Mutating a nanobody against an Agrobacterium pusense helix-turn-helix protein

The target was a putative DNA-binding, helix-turn-helix domain protein from Agrobacterium pusense, or possibly one domain of it: MTKETKIFREWSFAQKRDEWMRRLASVPERDIASGAKLVGFRLTLYMHEWKRRAHPGYDQLGSDCGMGARVVQTHTKALEKAGWIEVRRRRNIGNTYWLRYPWERDPFSEQEYDNGTGVPLVTEP

The starting binder was a nanobody of 115 residues: EVQLVESGGGLVQAGESLRLSCAASGSISSIAIMGWYRQPPGKQREGVAAIWSDGRTKYAESVKGRFAISKANAKNTVYLQMNSLRPEDTAVYYCKVITYRGSYWGQGTQVTVSS

Here is the predicted structure of the unmutated complex.
Amino acid sequence: MTKETKIFREWSFAQKRDEWMRRLASVPERDIASGAKLVGFRLTLYMHEWKRRAHPGYDQLGSDCGMGARVVQTHTKALEKAGWIEVRRRRNIGNTYWLRYPWERDPFSEQEYDNGTGVPLVTEP
Amino acid sequence: EVQLVESGGGLVQAGESLRLSCAASGSISSIAIMGWYRQPPGKQREGVAAIWSDGRTKYAESVKGRFAISKANAKNTVYLQMNSLRPEDTAVYYCKVITYRGSYWGQGTQVTVSS
Repeated sequence: MTKETKIFREWSFAQKRDEWMRRLASVPERDIASGAKLVGFRLTLYMHEWKRRAHPGYDQLGSDCGMGARVVQTHTKALEKAGWIEVRRRRNIGNTYWLRYPWERDPFSEQEYDNGTGVPLVTEP
Repeated sequence: EVQLVESGGGLVQAGESLRLSCAASGSISSIAIMGWYRQPPGKQREGVAAIWSDGRTKYAESVKGRFAISKANAKNTVYLQMNSLRPEDTAVYYCKVITYRGSYWGQGTQVTVSS
């Protein structure tokens, strides 16, 4: 299948992650802070073709990013609000993270992210 | 802060055409998706058409073949060409813009199609 006919759904995880990182890096800092981008990039390093999700606790993620646990928590919330990751928070089990692709999401879905005028809706994983 | 300015609504007869416009302005860093939604009288808001930054489009089944969405990237403007209008297309039409920061809605424009 050539690039001209290949739809995003058919991309490998490596291709999807590369595009995700490229687009996230290009978002202006006023929209997503550089620290949040670093957290996002670090999250991808726990993932691969056969495990497209990550399970770091905040202490581990903070250590791996050179940040405090509360700082990384704030950054993961910023990425989630902007639609770059999906997070499943489970008491006593920990967090699970997936990459989400804001430029590929279904615009007719119920999930919304707002500049502070509404409450973000999170789609069910 | 993002402002959306909608225009082009009005009253028309069945079978006629209208073109809606929505221009986004303000603190826009990047736009991923632009689209149109509508709310018929007494019904829930529904998606009508959307266009991605890469040019891909999506349409509600009820409007395929009659409506065409397009954009002018240099103007951050999205258009909805509505042909062969029917009374069931009567609704308030809303522009929506999805950026990497969040989404924004227009105030809506009334489209009324008389039989």

The site on the target consisted mostly of loops. These supplied residues from Val27 to Ile32, Trp84, a stretch of proline, aromatic and charged residues from Pro102 to Phe108, and Tyr113, Thr117 and Val119. Helices contributed Arg23, Lys81 and Ala82.

All structures described here, and all gains, losses and neutral effects, were computational estimates rather than measurements. Each design was made from the best one so far, called the reference, and compared with it. Residues were numbered sequentially, without an antibody numbering scheme.

The first design combined I33L in CDR1 with I98V in CDR3. The starting binder could not be placed reliably on the target, so neither isoleucine had known partners. As a result of these mutations, predicted affinity was lost. The placement stayed uncertain and offered no explanation.

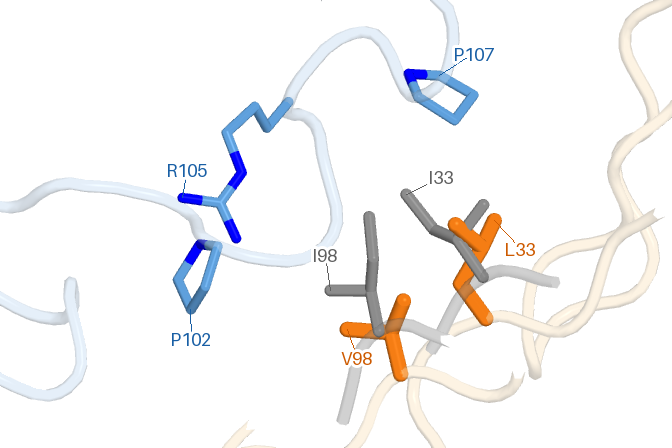
I33L and I98V near target Pro102, Arg105 and Pro107, with old side chains in gray, new ones in orange and target residues in blue. Throughout, dashed lines are the polar contacts of just the one model drawn; the text counts only contacts that most of the models share.

K96N replaced a positive CDR3 side chain, whose contacts were also unknown, with a shorter, neutral one. Edited this way, the binder was expected to bind less strongly. No dependable pose emerged to show why, and the starting sequence remained the reference.

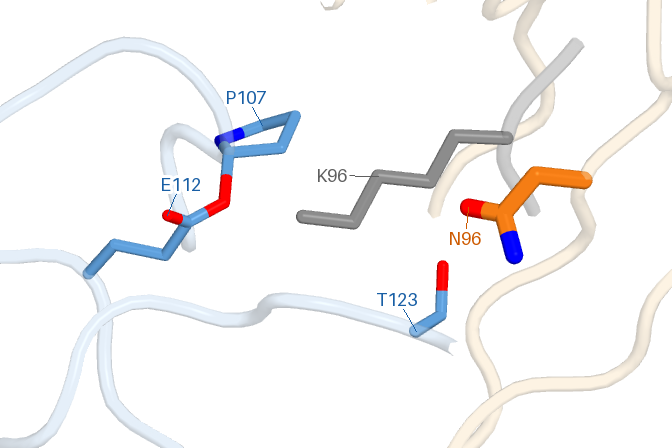
K96N with target Pro107, Glu112 and Thr123.

The next design paired A32V in CDR1 with S103D in CDR3, replacing small residues with no established contacts. When it came to this pair, predicted binding got far better, and the design became the reference. The binder now had a credible pose, with its Val32 against target Trp103 and its Asp103 in a salt bridge with target Arg105. Added nonpolar surface and a complementary charge could both have helped, but their shares could not be separated here.

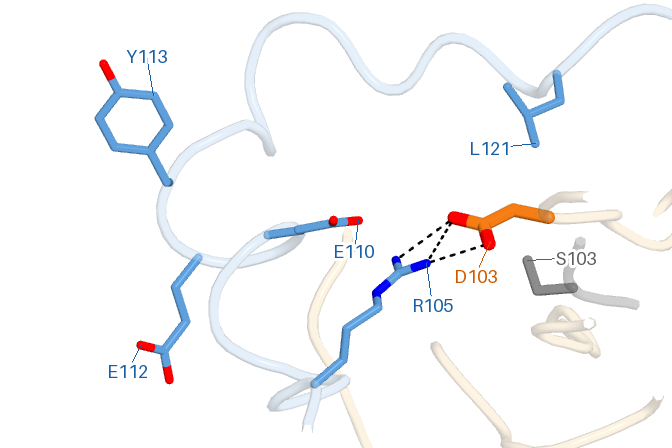
S103D with target Arg105, Glu110, Glu112 and Tyr113.

D103N swapped the aspartate that paired with target Arg105 for its neutral amide. With it in place, the binder was predicted to underperform the reference. Asn103 still formed a hydrogen bond to Arg105, but no salt bridge. Because the two side chains have nearly the same shape, the comparison suggested that the charge itself mattered.

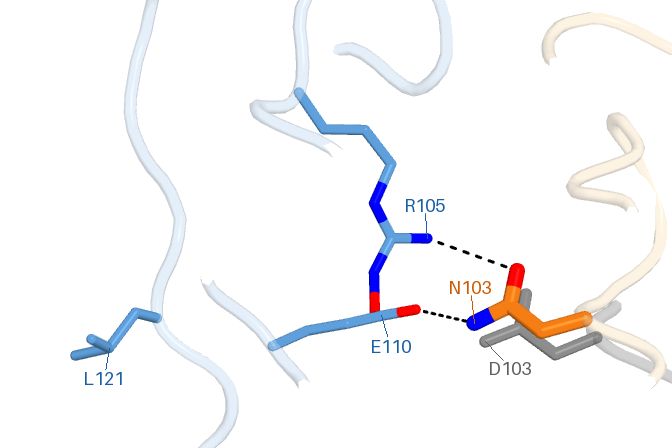
D103N with target Arg105, Glu110 and Leu121.

R101W put tryptophan in place of a CDR3 arginine that rested against target Asp31. The computed result was greatly impaired binding. Trp101 kept the Asp31 contact and also reached target Ala82, so touching more of the target was no guarantee of a gain. A bulky, rigid indole may have been a poor neighbor for the carboxylate.

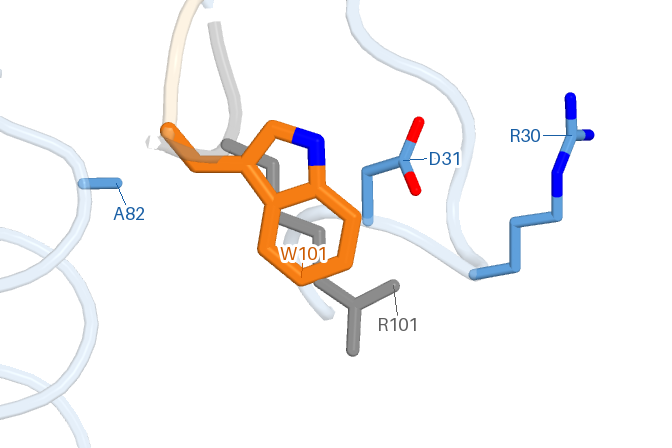
R101W with target Arg30, Asp31 and Ala82.

S29L enlarged a CDR1 serine that only grazed target Pro28, Arg30 and Asp31. As a result, modelled affinity fell. Leu29 brushed Asp31 alone, while binder Tyr100 lost its hydrogen bond to target Arg23 and its backbone hydrogen bond to target Trp84. The cost was probably indirect, with a change at the edge of the interface disturbing how CDR3 sat.

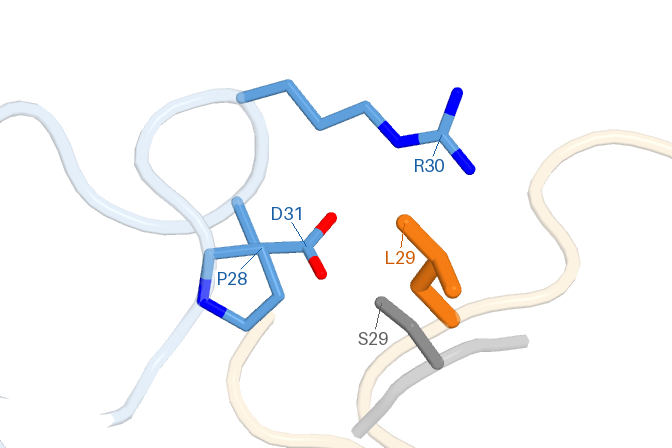
S29L with target Pro28, Arg30 and Asp31.

D103F replaced the binder's salt-bridge partner for target Arg105 with a nonpolar ring. So edited, the binder was predicted to hold the target less strongly. Phe103 made only glancing contact with target Arg105 and Glu112. Binder Lys96 no longer sat close to the similarly charged Arg105, but any relief from repulsion apparently did not make up for the missing salt bridge.

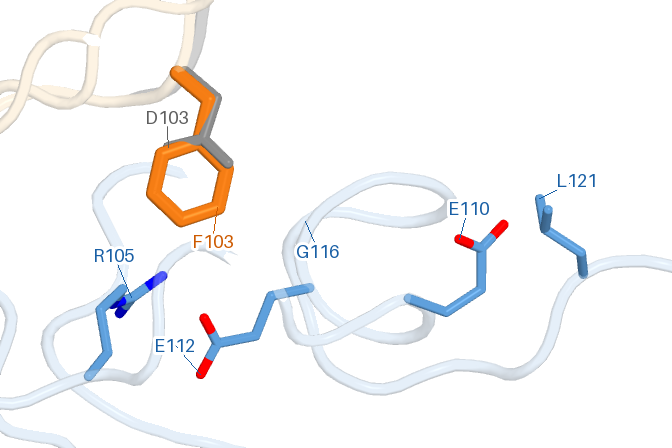
D103F with target Arg105, Glu110 and Glu112.

R101Y exchanged the arginine lying against target Asp31 for tyrosine. In this case, predicted binding stayed about where it was, and the reference was kept. Tyr101 contacted target Asp31 and Ile32, while binder Ser30 lost its hydrogen bond to Asp31. The added packing and the lost bond may have roughly cancelled.

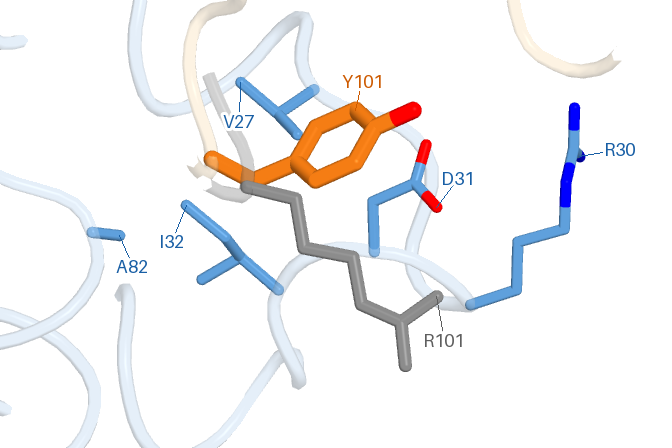
R101Y with target Arg30, Asp31, Ile32 and Ala82.

D103Y put a ring bearing a hydroxyl where the aspartate had paired with target Arg105. With this mutation, the modelled binder fell short of the reference. Tyr103 leaned on target Tyr113, but the salt bridge was gone, as was the packing of binder Ile98 against Arg105. The close approach of binder Lys96 to Arg105 again disappeared without rescuing the design. Together, asparagine, phenylalanine and tyrosine pointed to a preference for negative charge here.

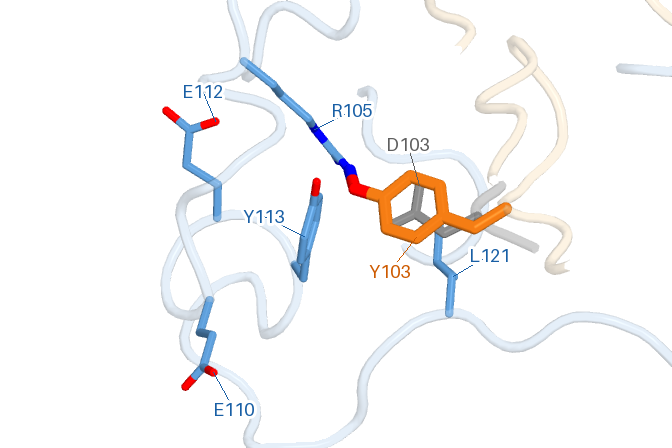
D103Y with target Arg105, Glu112 and Tyr113.

R101A cut the arginine beside target Asp31 back to a methyl group. The calculation returned improved binding, and the mutation was carried forward in a new reference. The pose shifted, and Ala101 still lay against Asp31. The arginine had shown no salt bridge with that aspartate, so there may have been little to lose. Given the tryptophan and tyrosine results, a plausible reading was that a small residue let the loop settle more comfortably.

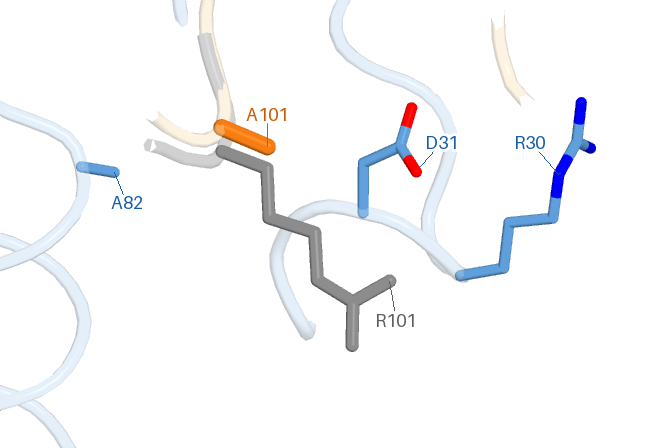
R101A with target Arg30, Asp31 and Ala82.

V32I added a carbon to the binder valine that touched target Trp103. Predicted affinity was neither clearly gained nor lost as a result, and valine stayed. The isoleucine reached target Pro102 as well as Trp103, but binder Tyr100 lost its own contact with Pro102. One contact seemed simply to have been traded for another.

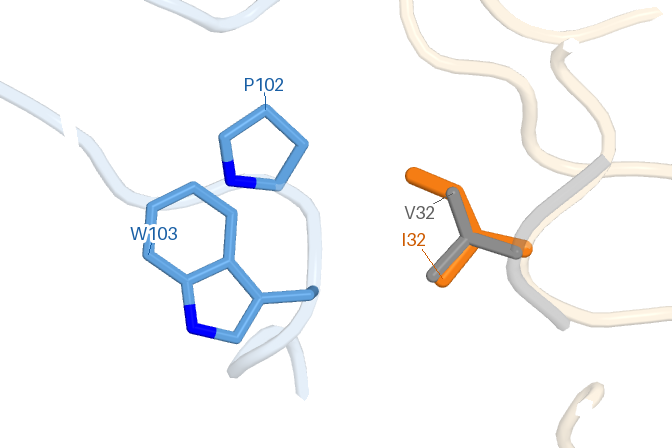
V32I with target Pro102 and Trp103.

W52Y altered a CDR2 tryptophan that hydrogen-bonded to the backbone of target Trp103 and lay against target Pro107. After this mutation, the binder was expected to bind more strongly, and it became the reference. Tyr52 packed against target Glu104 and hydrogen-bonded to the backbone of target Arg105. Binder Val32 gained contact with target Pro102, and binder Ile33 with Arg105, although binder Tyr37 stopped packing against Pro107. The smaller ring may have let CDR1 fit more closely to this target loop.

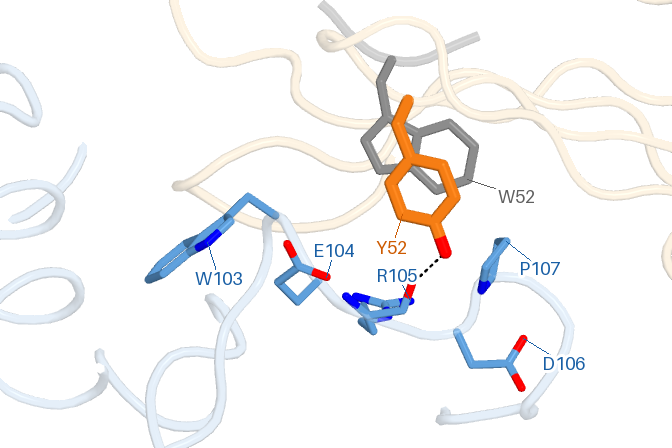
W52Y with the target stretch from Trp103 to Pro107.

Y52A removed the ring and hydroxyl that met target Glu104 and the Arg105 backbone. Here, computed binding got worse. Ala52 made no consistent contact with the target, the pose moved, and binder Ile33 came away from target Pro107. Unlike position 101, this position seemed to need a side chain long enough to reach the target backbone.

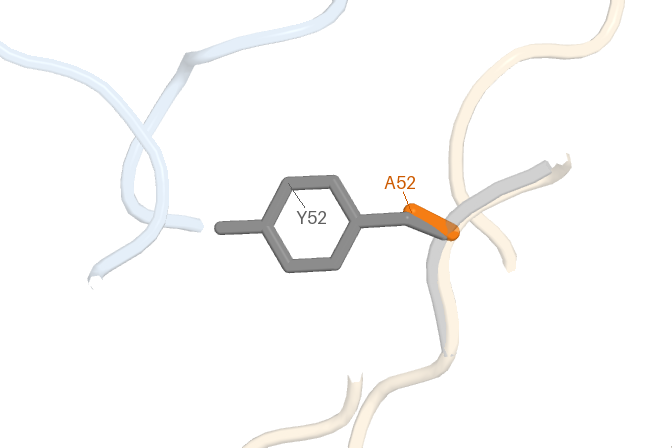
Y52A with the old binder laid onto the new pose and no target residue near enough to draw.

Y100F and A101Y were then made together. Binder Tyr100 had hydrogen-bonded to target Arg23, nestled among target Arg23, Val27, Trp84 and Pro102, and bonded to Trp84 through its own backbone. Binder Ala101 had touched target Asp31. With both mutations in place, the design was predicted to trail the reference by a wide margin. Phe100 kept the packing and the backbone bond and added target Trp103, but lacked the hydroxyl to bond with Arg23. Tyr101 touched target Asp31 and Ile32. The missing hydrogen bond, the renewed bulk at 101, or both could have been responsible.

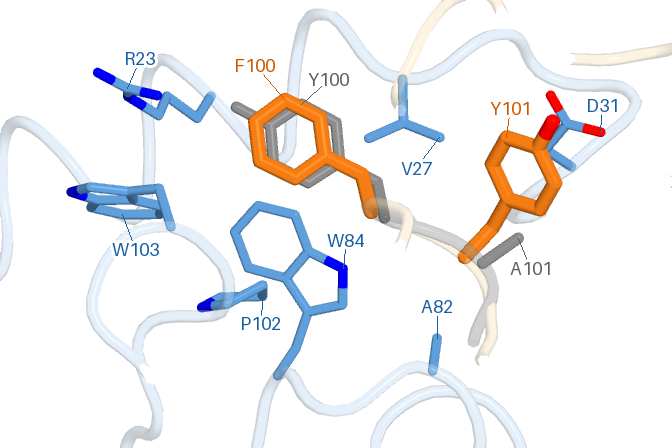
Y100F and A101Y with target Arg23, Val27, Asp31, Trp84, Pro102 and Trp103.

Another design joined Y100W with D103N, changing the tyrosine bonded to target Arg23 and Trp84 and the aspartate that paired with target Arg105 and now also touched target Tyr113. The prediction was severely impaired binding. In a shifted pose, Trp100 lay against target Val27, Trp84 and Pro102 without the tyrosine's hydrogen bonds, and Asn103 merely skimmed Arg105 and Tyr113. Binder Val32 lost target Pro102, and binder Ala101 lost target Asp31. New contacts, including a salt bridge from binder Lys96 to target Glu110, did not compensate. D103N had already been unfavorable alone, so the tryptophan could not be given all the blame.

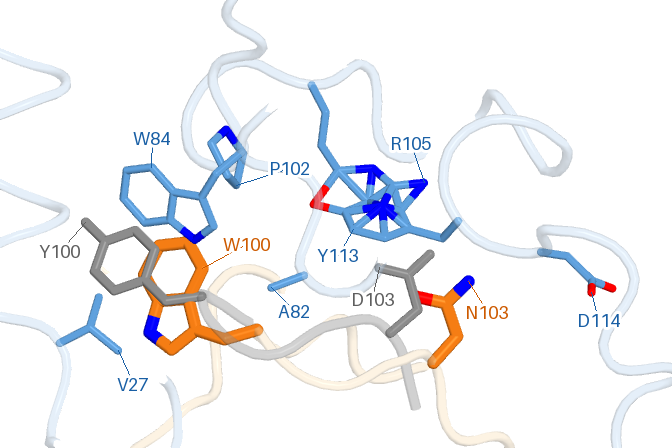
Y100W and D103N with target Val27, Trp84, Pro102, Arg105 and Tyr113.

I33Y came together with R56Q. Binder Ile33 had rested on target Arg105 and Pro107, while Arg56 in CDR2 had formed a salt bridge with target Glu104 and a hydrogen bond to the backbone of target Trp103. As a result of the pair, much predicted affinity was lost. Tyr33 kept the isoleucine's partners, but Gln56 had no stable contact. The pose shifted, separating binder Val32 from target Pro102 and binder Ile98 from Pro107, while binder Tyr100 picked up Trp103. Losing the arginine's polar contacts was a likely cause, though the larger ring at 33 may also have displaced the binder.

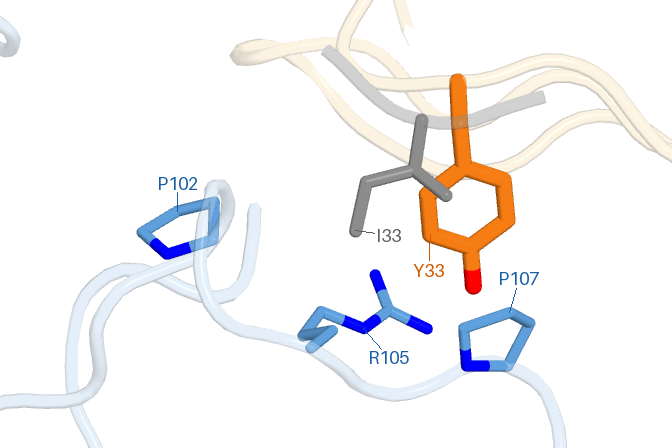
I33Y with target Pro102, Arg105 and Pro107.

K58V and Y59I changed neighbors in CDR2. Lys58 had formed a salt bridge with target Asp106 and lain against target Phe108, which Tyr59 only brushed. For this pair, modelled binding stayed roughly level, and neither mutation was kept. Val58 still packed against Phe108 and Ile59 still grazed it, while the salt bridge and the contact of binder Ile33 with target Pro107 were lost. That salt bridge may have been worth little, or the new residues may have offset its loss.

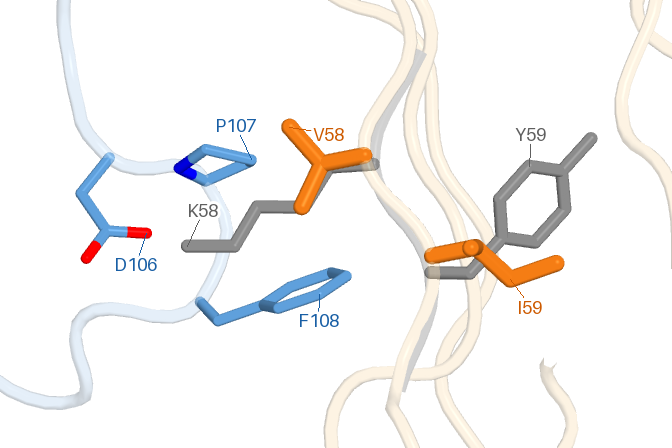
K58V and Y59I with target Asp106, Pro107 and Phe108.

S27D and V32L both fell in CDR1, where Ser27 had lightly touched target Arg30 and Val32 had sat against target Pro102 and Trp103. Edited at both positions, the binder was expected to bind far less strongly. Asp27 found no lasting partner, and Leu32 kept those of the valine. Binder Tyr37 regained its packing against target Pro107, while binder Tyr100 lost Pro102. The same loss had been tolerated with V32I, so the contacts did not explain a drop this large, and neither mutation could be singled out.

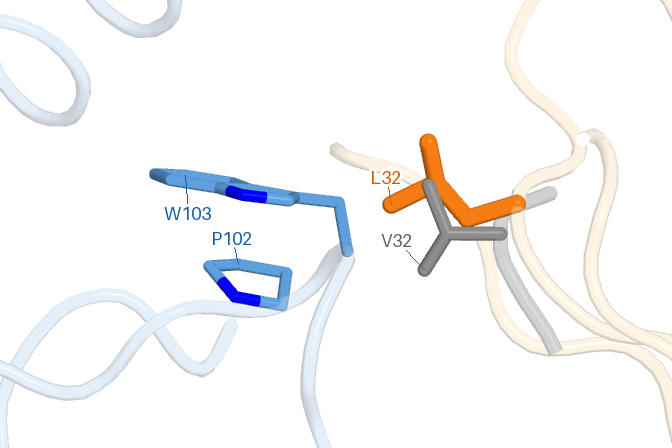
V32L with target Pro102 and Trp103.

The best design overall carried A32V, W52Y, R101A and S103D. It had a confidently modelled interface and was predicted to bind far better than the starting nanobody.

Its sequence was: EVQLVESGGGLVQAGESLRLSCAASGSISSIVIMGWYRQPPGKQREGVAAIYSDGRTKYAESVKGRFAISKANAKNTVYLQMNSLRPEDTAVYYCKVITYAGDYWGQGTQVTVSS

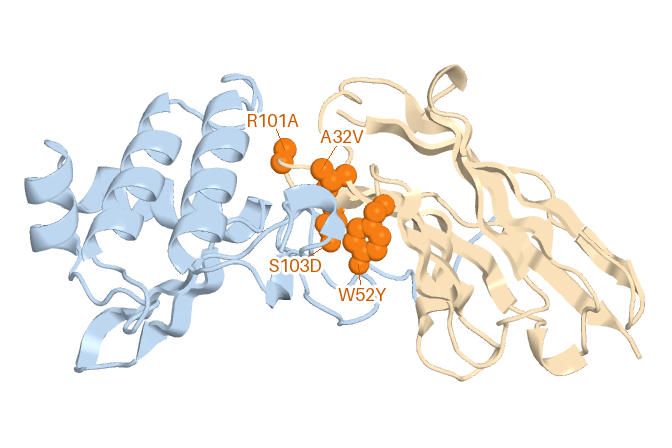
The whole final complex, with the target in pale blue, the binder in pale orange and side chains that differ from the start as orange spheres.

The predictions favored a binder that met the target loop from Pro102 to Phe108 with both charge and close packing. On the binder, this meant aspartate at 103 to pair with target Arg105, tyrosine at 52 to reach the loop's backbone, and branched nonpolar residues at 32, 33 and 98, with valine and isoleucine about equal at 32. Near target Asp31, alanine did best among the residues tried at 101. The predictions also supported keeping binder Tyr100, bonded to target Arg23 and Trp84, and binder Arg56, paired with target Glu104, although these were changed only alongside other mutations. Binder positions 58 and 59 tolerated the one pair of replacements tried.

The changes to avoid, by the same predictions, were neutral residues at binder position 103, tryptophan at 101, alanine at 52 and leucine at 29. Extra bulk brought no clear predicted gain where it came at the cost of an existing hydrogen bond or salt bridge.